Researcher: The target is an ATPase from a Saprospiraceae bacterium, possibly just one domain of it. The site spans its last helix, a neighbouring strand and the C-terminal tail, and the binder is a helical miniprotein of 68 residues.

Target sequence: MQKIIITGPESTGKTTLAKQLAERFDGIWIEEYARTYIQKINRLYEEKDLLLIAQEQLRQMEAKEKTNPEYLFCDTGLLVLKVWSLYKYKRCDPWIVEKLAQQKVTLYFLCGIDVPWEFDVQREHPQQRTELYQIYKAELQKLKTPFVELSGNATERLNVASAIITCLAKIPKDRH

Starting binder: EEEEEEEEEEEEEEEREELIRMLFRMLSKMSKKLRKAEKKGGEEVFEIVEETAEEFLDLLEEIDRRRQ

This is the structural model for those sequences.
Amino acid sequence: MQKIIITGPESTGKTTLAKQLAERFDGIWIEEYARTYIQKINRLYEEKDLLLIAQEQLRQMEAKEKTNPEYLFCDTGLLVLKVWSLYKYKRCDPWIVEKLAQQKVTLYFLCGIDVPWEFDVQREHPQQRTELYQIYKAELQKLKTPFVELSGNATERLNVASAIITCLAKIPKDRH
Amino acid sequence: EEEEEEEEEEEEEEEREELIRMLFRMLSKMSKKLRKAEKKGGEEVFEIVEETAEEFLDLLEEIDRRRQ
Repeated sequence: MQKIIITGPESTGKTTLAKQLAERFDGIWIEEYARTYIQKINRLYEEKDLLLIAQEQLRQMEAKEKTNPEYLFCDTGLLVLKVWSLYKYKRCDPWIVEKLAQQKVTLYFLCGIDVPWEFDVQREHPQQRTELYQIYKAELQKLKTPFVELSGNATERLNVASAIITCLAKIPKDRH
Repeated sequence: EEEEEEEEEEEEEEEREELIRMLFRMLSKMSKKLRKAEKKGGEEVFEIVEETAEEFLDLLEEIDRRRQ
């Protein structure tokens, strides 16, 4: 099984890429749980909400892993919860840190911010994407998992990501 | 006896970390080549995939030879 996580700041096309890769490789797509949770609570989220989101996100990922798919494409995974924790609260729950470090991930794709900004009441500060991107990159560099930065338009990102996945599939899966 | 076991585990972990670093370098180099190929219409993409896979397999075989 190849477990691939698509991560990066908001408005970088993560969800679109994850869905397109899942379709191309006949894989399982795992949606970002945070979106569902935040819509449901009808209030501003708090630090404790990040832990609850992370716990359910991990449960959903593990449930799909038990079906032993050839490919698993996770929209954001757990890394986003650590990044939000550090950005807003300057700390992160040890459970999130521990579980993030324990995950066996084949590869992360880090979606770049060179896509057009979308005007939306939720995204009024495009400068935040640059700062968040650096936090994502710094945290990925601390993990002992390879990552690849993606840039260009949606088609270019999909084709580059697809080629990398195809290359990895030619390597013996007992060790990467 | 316990020290010997811990020393072997440390050596295995160092070898795994080195392999991950080699894989990361390979993927980083491949990503740059792929971006250039996509801007030119993508004709070289298949060759880049095949050459990169062969390079990594060769490295794995070299590592295996050193263990005999």

Modeller: All structures and binding changes here are computed, with nothing measured in the lab. Residues we mention above 100 are the target's; the rest are the binder's.

Researcher: What does Ser31→Glu/Phe56→Met do?

Modeller: It is predicted to strengthen binding. In the first helix, Ser31 only grazes the target, while the longer Glu31 rests against Val148. In the second, Phe56 meets Ile171, while Met56 also reaches Cys167 and Leu168. Flexible methionine may fit this nonpolar patch better, though either replacement could be responsible. This becomes the running best.

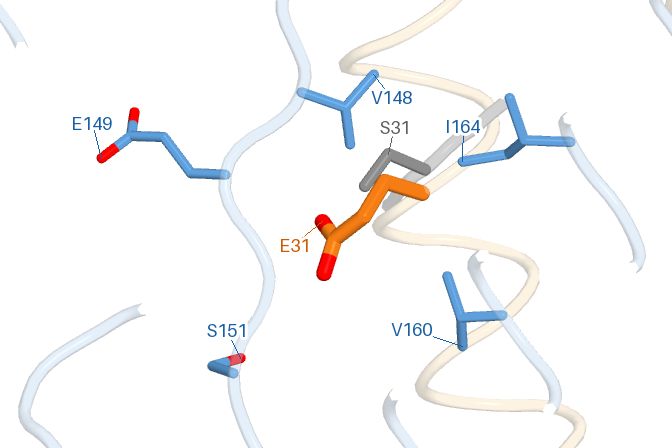
Ser31→Glu near Val148, Glu149 and Ile164, with the old side chain gray, the new one orange and target residues blue. Throughout, dashed lines are the polar contacts of just the one model drawn; the text goes by what most predictions agree on, which may be fewer bonds.

Researcher: And Glu31→Tyr/Val49→Thr/Met56→Gln on that design?

Modeller: Predicted binding weakens sharply, and the binder has no reliable placement. Val49 normally sits against Ala163, Thr166, Cys167 and Lys170 on the target helix. Threonine and glutamine would bring polar groups into largely nonpolar contacts, and tyrosine adds bulk by Val148.

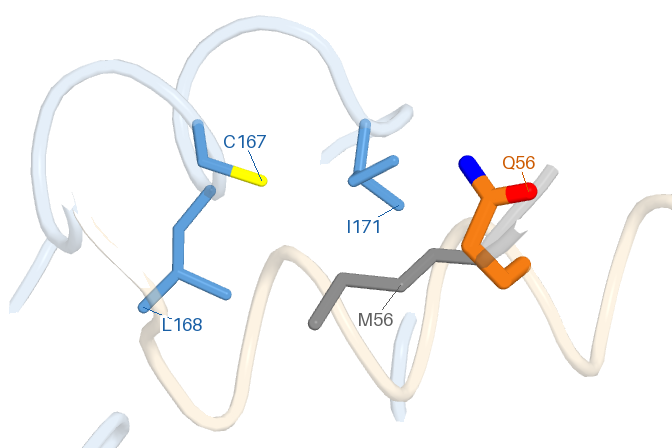
Met56→Gln overlaid on the earlier pose, near Cys167, Leu168 and Ile171.

Researcher: How about Ile20→Val/Glu38→Arg/Leu60→Trp?

Modeller: Binding is predicted to weaken greatly, leaving the pose uncertain. Valine shortens the side chain lying along target residues Lys144 to Pro146, arginine reverses the charge of Asn159's hydrogen-bond partner, and tryptophan enlarges a residue that only skims Ile171 and Arg175. Their effects can't be separated.

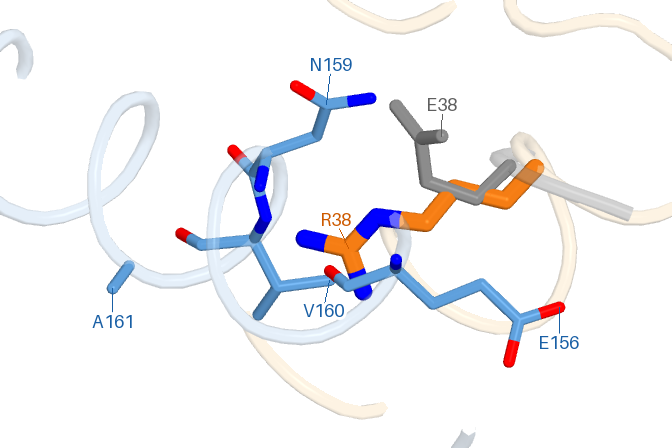
Glu38→Arg overlaid on the earlier pose, near Glu156, Asn159 and Val160.

Researcher: What happens with Ile20→Leu/Phe24→Leu/Leu34→Tyr?

Modeller: This mutant is predicted to weaken binding severely, with no dependable arrangement. Leu34 nestles among Val160, Ala163 and Ile164, where tyrosine may be too large. The two leucines also reshape contacts with the stretch from Lys144 to Phe147.

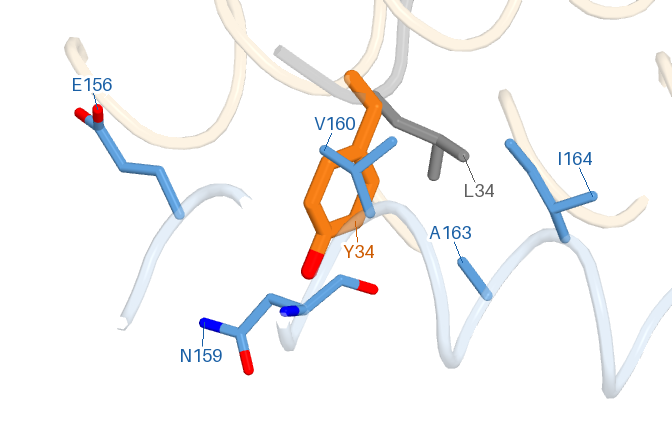
Leu34→Tyr near Val160, Ala163 and Ile164.

Researcher: And Glu13→Gln/Glu31→Ile/Thr52→Ile/Ala53→Tyr?

Modeller: Much weaker binding is predicted, without a convincing pose. Glutamine cannot keep Glu13's salt bridge to Lys144, and isoleucine alters the contact with Val148. Thr52 and Ala53 lie against Cys167 and Lys170, so larger residues there might push the helices apart.

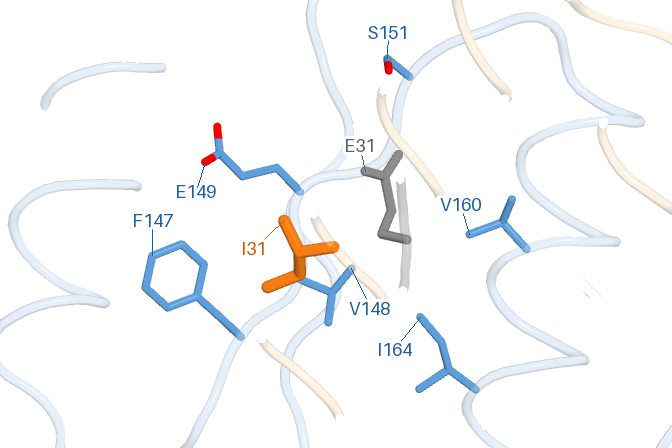
Glu31→Ile near Val148, Glu149 and Ile164.

Researcher: What about Met30→Tyr/Arg35→Trp/Glu50→Tyr?

Modeller: Predicted binding weakens drastically, and the docking becomes unclear. Rigid rings replace Met30, which contacts Ile164 and Cys167, Arg35, which hydrogen-bonds to Ser151, and Glu50, which pairs with Lys170. Both crowding and lost polar bonds are plausible causes.

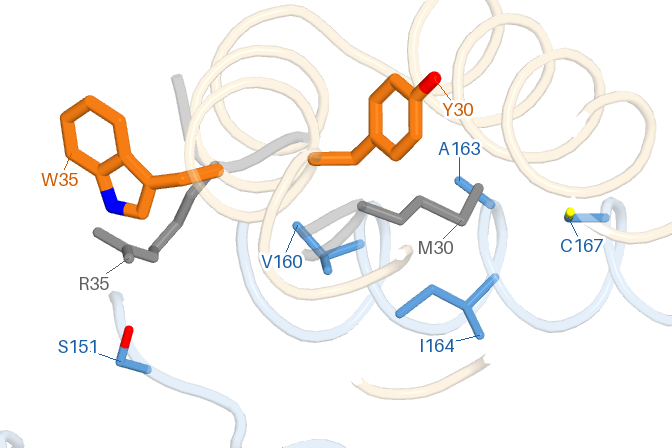
Met30→Tyr/Arg35→Trp overlaid on the earlier pose, near Ser151, Ile164 and Cys167.

Researcher: How does Glu13→Lys/Leu19→Met/Leu60→Pro fare?

Modeller: It is predicted to weaken binding greatly, and no trustworthy complex emerges. Lysine puts a like charge where Glu13 pairs with Lys144, and proline, lacking a backbone NH, probably disrupts the second helix. Methionine for Leu19, which touches His176, looks milder.

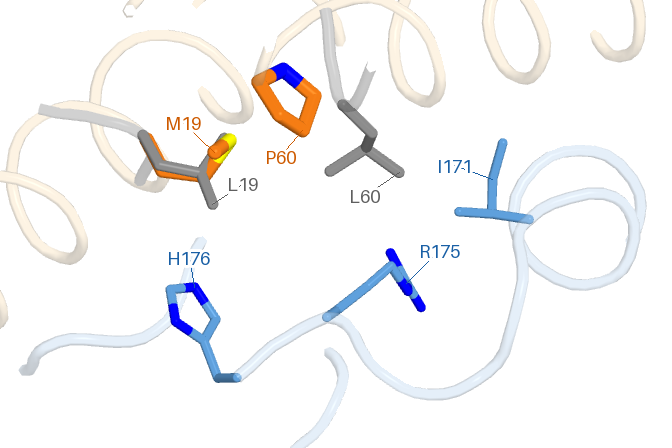
Leu60→Pro/Leu19→Met overlaid on the earlier pose, near Ile171, Arg175 and His176.

Researcher: And Ile20→Ser/Leu27→Trp/Leu34→Ile?

Modeller: Binding is expected to weaken steeply, with the binder's position unresolved. Leu27 fits against Pro146 and Val148, perhaps leaving no room for tryptophan. Serine removes nonpolar surface near Lys144, and isoleucine moves the side-chain branch facing Val160 and Ile164.

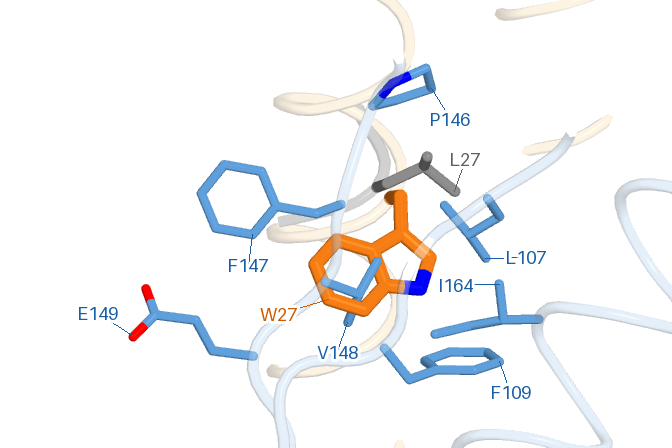
Leu27→Trp overlaid on the earlier pose, near Pro146, Phe147 and Val148.

Researcher: What does Glu13→Asp/Val49→Ile/Ala53→Val give?

Modeller: A large predicted weakening, with no settled pose. Each replacement is chemically modest, but aspartate has less reach toward Lys144, and positions 49 and 53 both grow against the target helix. I infer that the fit there may be tight.

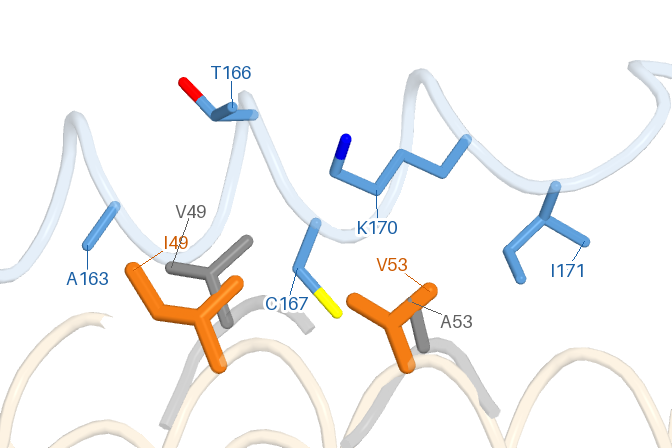
Val49→Ile/Ala53→Val overlaid on the earlier pose, near Ala163, Cys167 and Lys170.

Researcher: How about Ile20→Arg/Phe24→Gln/Glu38→Asp/Glu51→Asp?

Modeller: This is predicted to strengthen binding. Where Ile20 offered only nonpolar contact, Arg20 hydrogen-bonds to the backbone of Leu143 and Lys144. Gln24 keeps phenylalanine's contact with Phe147 and adds a hydrogen bond to its backbone. Exposed backbone at a loop and strand edge suits such polar partners, which may explain the gain.

Asp38 retains the bond to Asn159, though near the like-charged Glu156, and position 51 stays off the interface. Glu17 loses its salt bridge to Lys144. All four replacements enter the running best, none with individual credit.

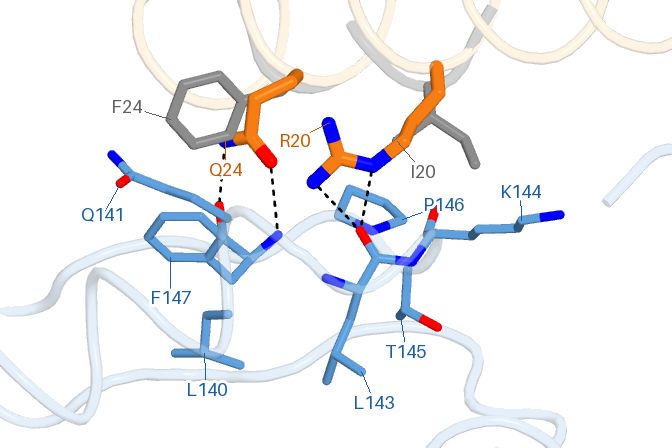
Ile20→Arg/Phe24→Gln near Leu143, Lys144, Pro146 and Phe147.

Researcher: From there, what about Leu19→Arg/Val45→Ile/Asp64→Val?

Modeller: Stronger binding is predicted. Leu19 has no stable contact by this stage, whereas Arg19 hydrogen-bonds to the backbone of Pro172 and lies against Asp174. Val64 trades aspartate's salt bridge with Arg175 for packing, and position 45 still just brushes Ala163.

Nearby, Glu15 now pairs with Arg175, Arg16 meets Asp174 and Glu12 meets His176, although Arg20's bond to Lys144 and Arg35's to Ser151 go. Broader engagement of the target's tail may outweigh those losses. This is now the running best.

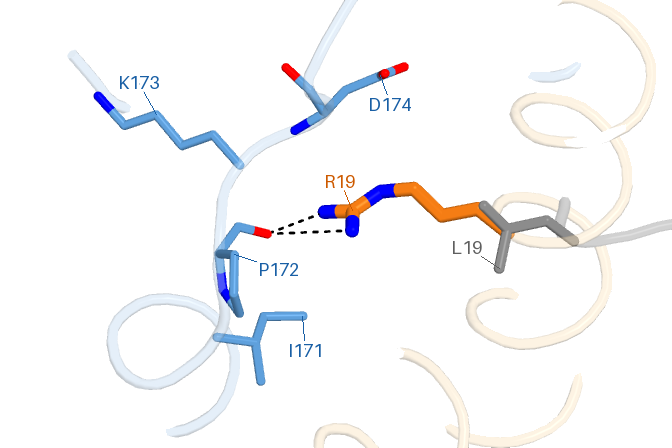
Leu19→Arg near Pro172, Lys173 and Asp174.

Researcher: And Glu15→Tyr/Arg16→His/Arg19→Ala?

Modeller: That is predicted to weaken binding. All three positions let go of the tail, losing the Arg175 salt bridge, the Pro172 hydrogen bond and the contacts with Asp174 and His176. The new side chains probably lack the reach or charge for this polar segment.

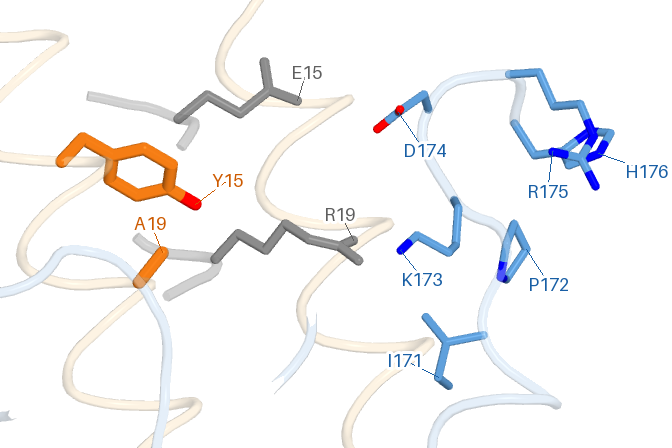
Arg19→Ala/Glu15→Tyr near Pro172, Asp174 and Arg175.

Researcher: What happens with Arg16→Ser/Arg19→Tyr/Glu50→Tyr?

Modeller: Predicted binding weakens. Ser16 loses arginine's hold on Asp174 and His176, and Tyr19 merely grazes Arg175 instead of bonding to Pro172. Glu15's salt bridge goes too. Tyr50 leans on Lys170 but cannot pair charges with it, so the cost could arise in either helix.

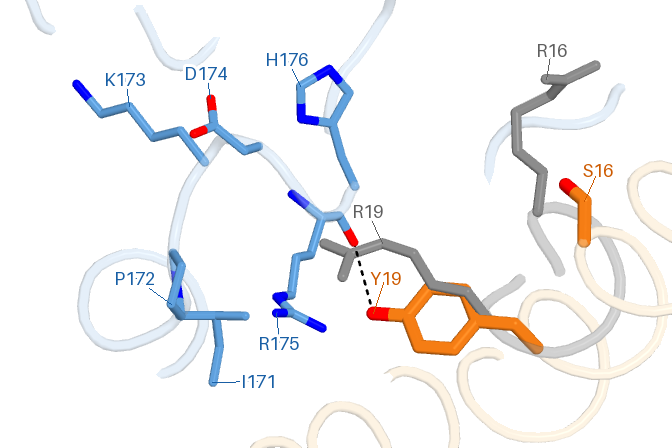
Arg19→Tyr/Arg16→Ser near Pro172, Asp174 and Arg175.

Researcher: How about Glu15→Met/Arg19→Lys?

Modeller: Predicted binding is essentially unchanged, so the running best stays. Met15 gives up the Arg175 salt bridge, and Lys19 loses the Pro172 bond, only skimming Arg175 and His176. Neither bond therefore seems essential. Unlike the previous two mutants, this keeps positive charges at 16 and 19, which might matter near Asp174, but the contacts alone don't explain the result.

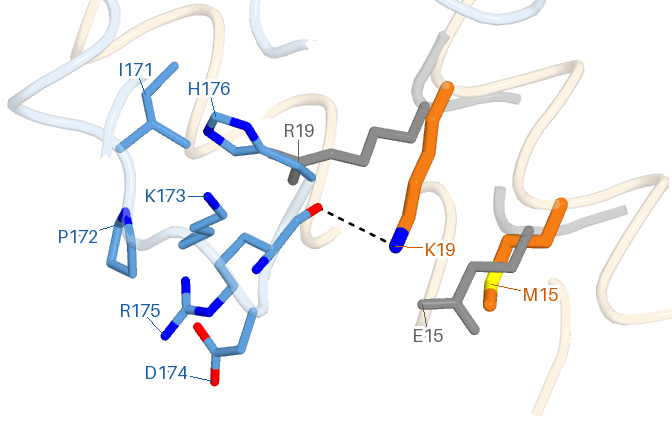
Arg19→Lys/Glu15→Met near Pro172, Asp174, Arg175 and His176.

Researcher: And Arg20→Met/Leu23→Tyr?

Modeller: Binding is predicted to weaken greatly. Position 20 shifts its contact from Lys144 to Pro146, which Tyr23 touches just as leucine does. Glu12, Glu15 and Arg16 lose contacts with the tail. Since nonpolar isoleucine served at 20 earlier, I suspect the bulky tyrosine displaces the helix, but it isn't tested alone.

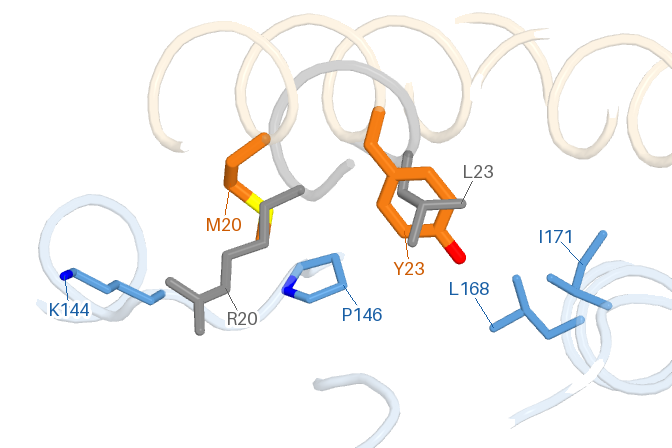
Leu23→Tyr/Arg20→Met near Lys144, Pro146 and Leu168.

Researcher: What does Arg19→Ala/Gln24→Phe/Leu27→Gly/Glu31→Tyr do?

Modeller: It is predicted to weaken binding severely, with no credible pose. Ala19 and Phe24 forfeit backbone hydrogen bonds, but each has appeared in a design that still docks. That points toward Tyr31 beside Val148, or Gly27, which removes leucine's contacts with Pro146, Val148 and Leu168 and may loosen the helix.

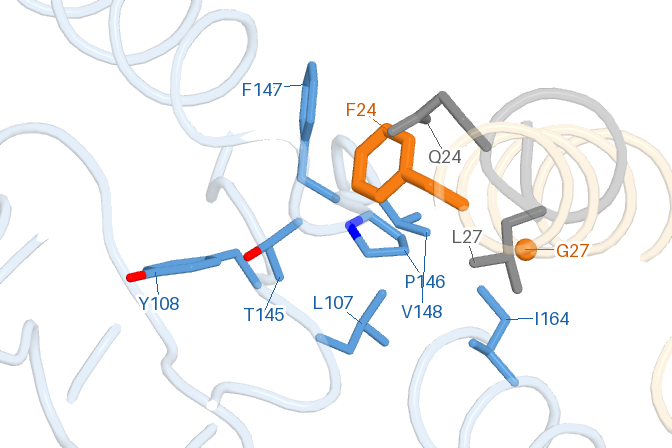
Gln24→Phe/Leu27→Gly overlaid on the earlier pose, near Pro146, Phe147 and Val148.

Researcher: And Glu15→Ile/Leu60→Val?

Modeller: Weaker binding is predicted. Ile15 drops the Arg175 salt bridge, and Val60 loses leucine's light touch on Ile171 and Pro172. The Met15 mutant loses that bridge without a net cost, so the cause may be the shorter residue at 60, or two beta-branched residues, which suit helices poorly.

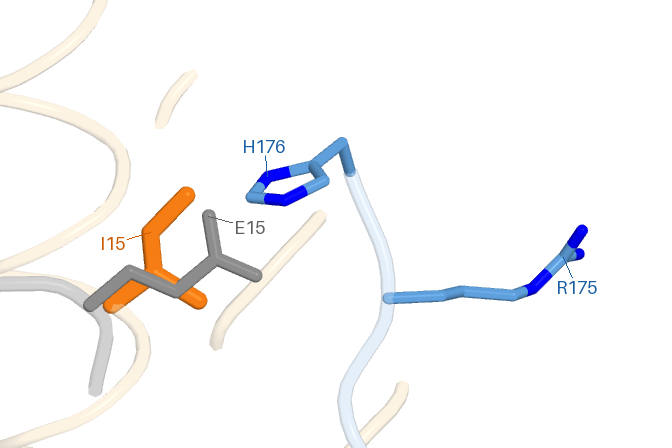
Glu15→Ile near Arg175 and His176.

Researcher: Which design is best overall?

Modeller: The one combining Ser31→Glu/Phe56→Met, Ile20→Arg/Phe24→Gln/Glu38→Asp/Glu51→Asp and Leu19→Arg/Val45→Ile/Asp64→Val. It is predicted to bind far more strongly than the start, with a confidently modelled interface.

Final binder: EEEEEEEEEEEEEEEREERRRMLQRMLSKMEKKLRKADKKGGEEIFEIVEDTAEEMLDLLEEIVRRRQ

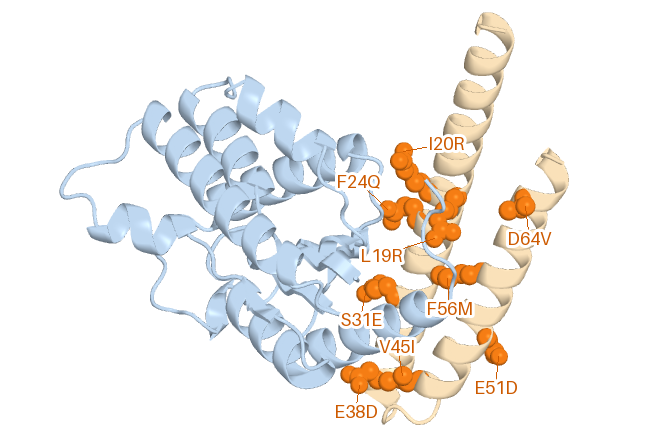
The whole final complex, with the target pale blue, the binder pale orange and side chains that differ from the start as orange spheres.

Researcher: So what does this target want from a binder?

Modeller: The predictions favor a close-fitting nonpolar centre. Binder residues Leu23, Leu27, Met30 and Leu34 cover target Pro146, Val148 and the helix face around Ile164. Compact Val49, Thr52 and Ala53, with flexible Met56 and Leu57, follow that helix from Ala163 to Pro172.

Around this they favor polar side chains: Arg20 by Lys144, Gln24 bonding to the Phe147 backbone, Glu31 over Val148, Asp38 by Asn159, Lys39 paired with Glu156 and Glu50 with Lys170. Long, positive residues at 16 and 19 appear to suit the tail, while Glu15's salt bridge looks dispensable.

They disfavor new aromatic rings at 23, 27, 30, 31 and 34, extra bulk at 49, 52 and 53, polar replacements at 49 and 56, and glycine or proline within the helices. Every mutant changes several residues, so these preferences are inferred from combinations.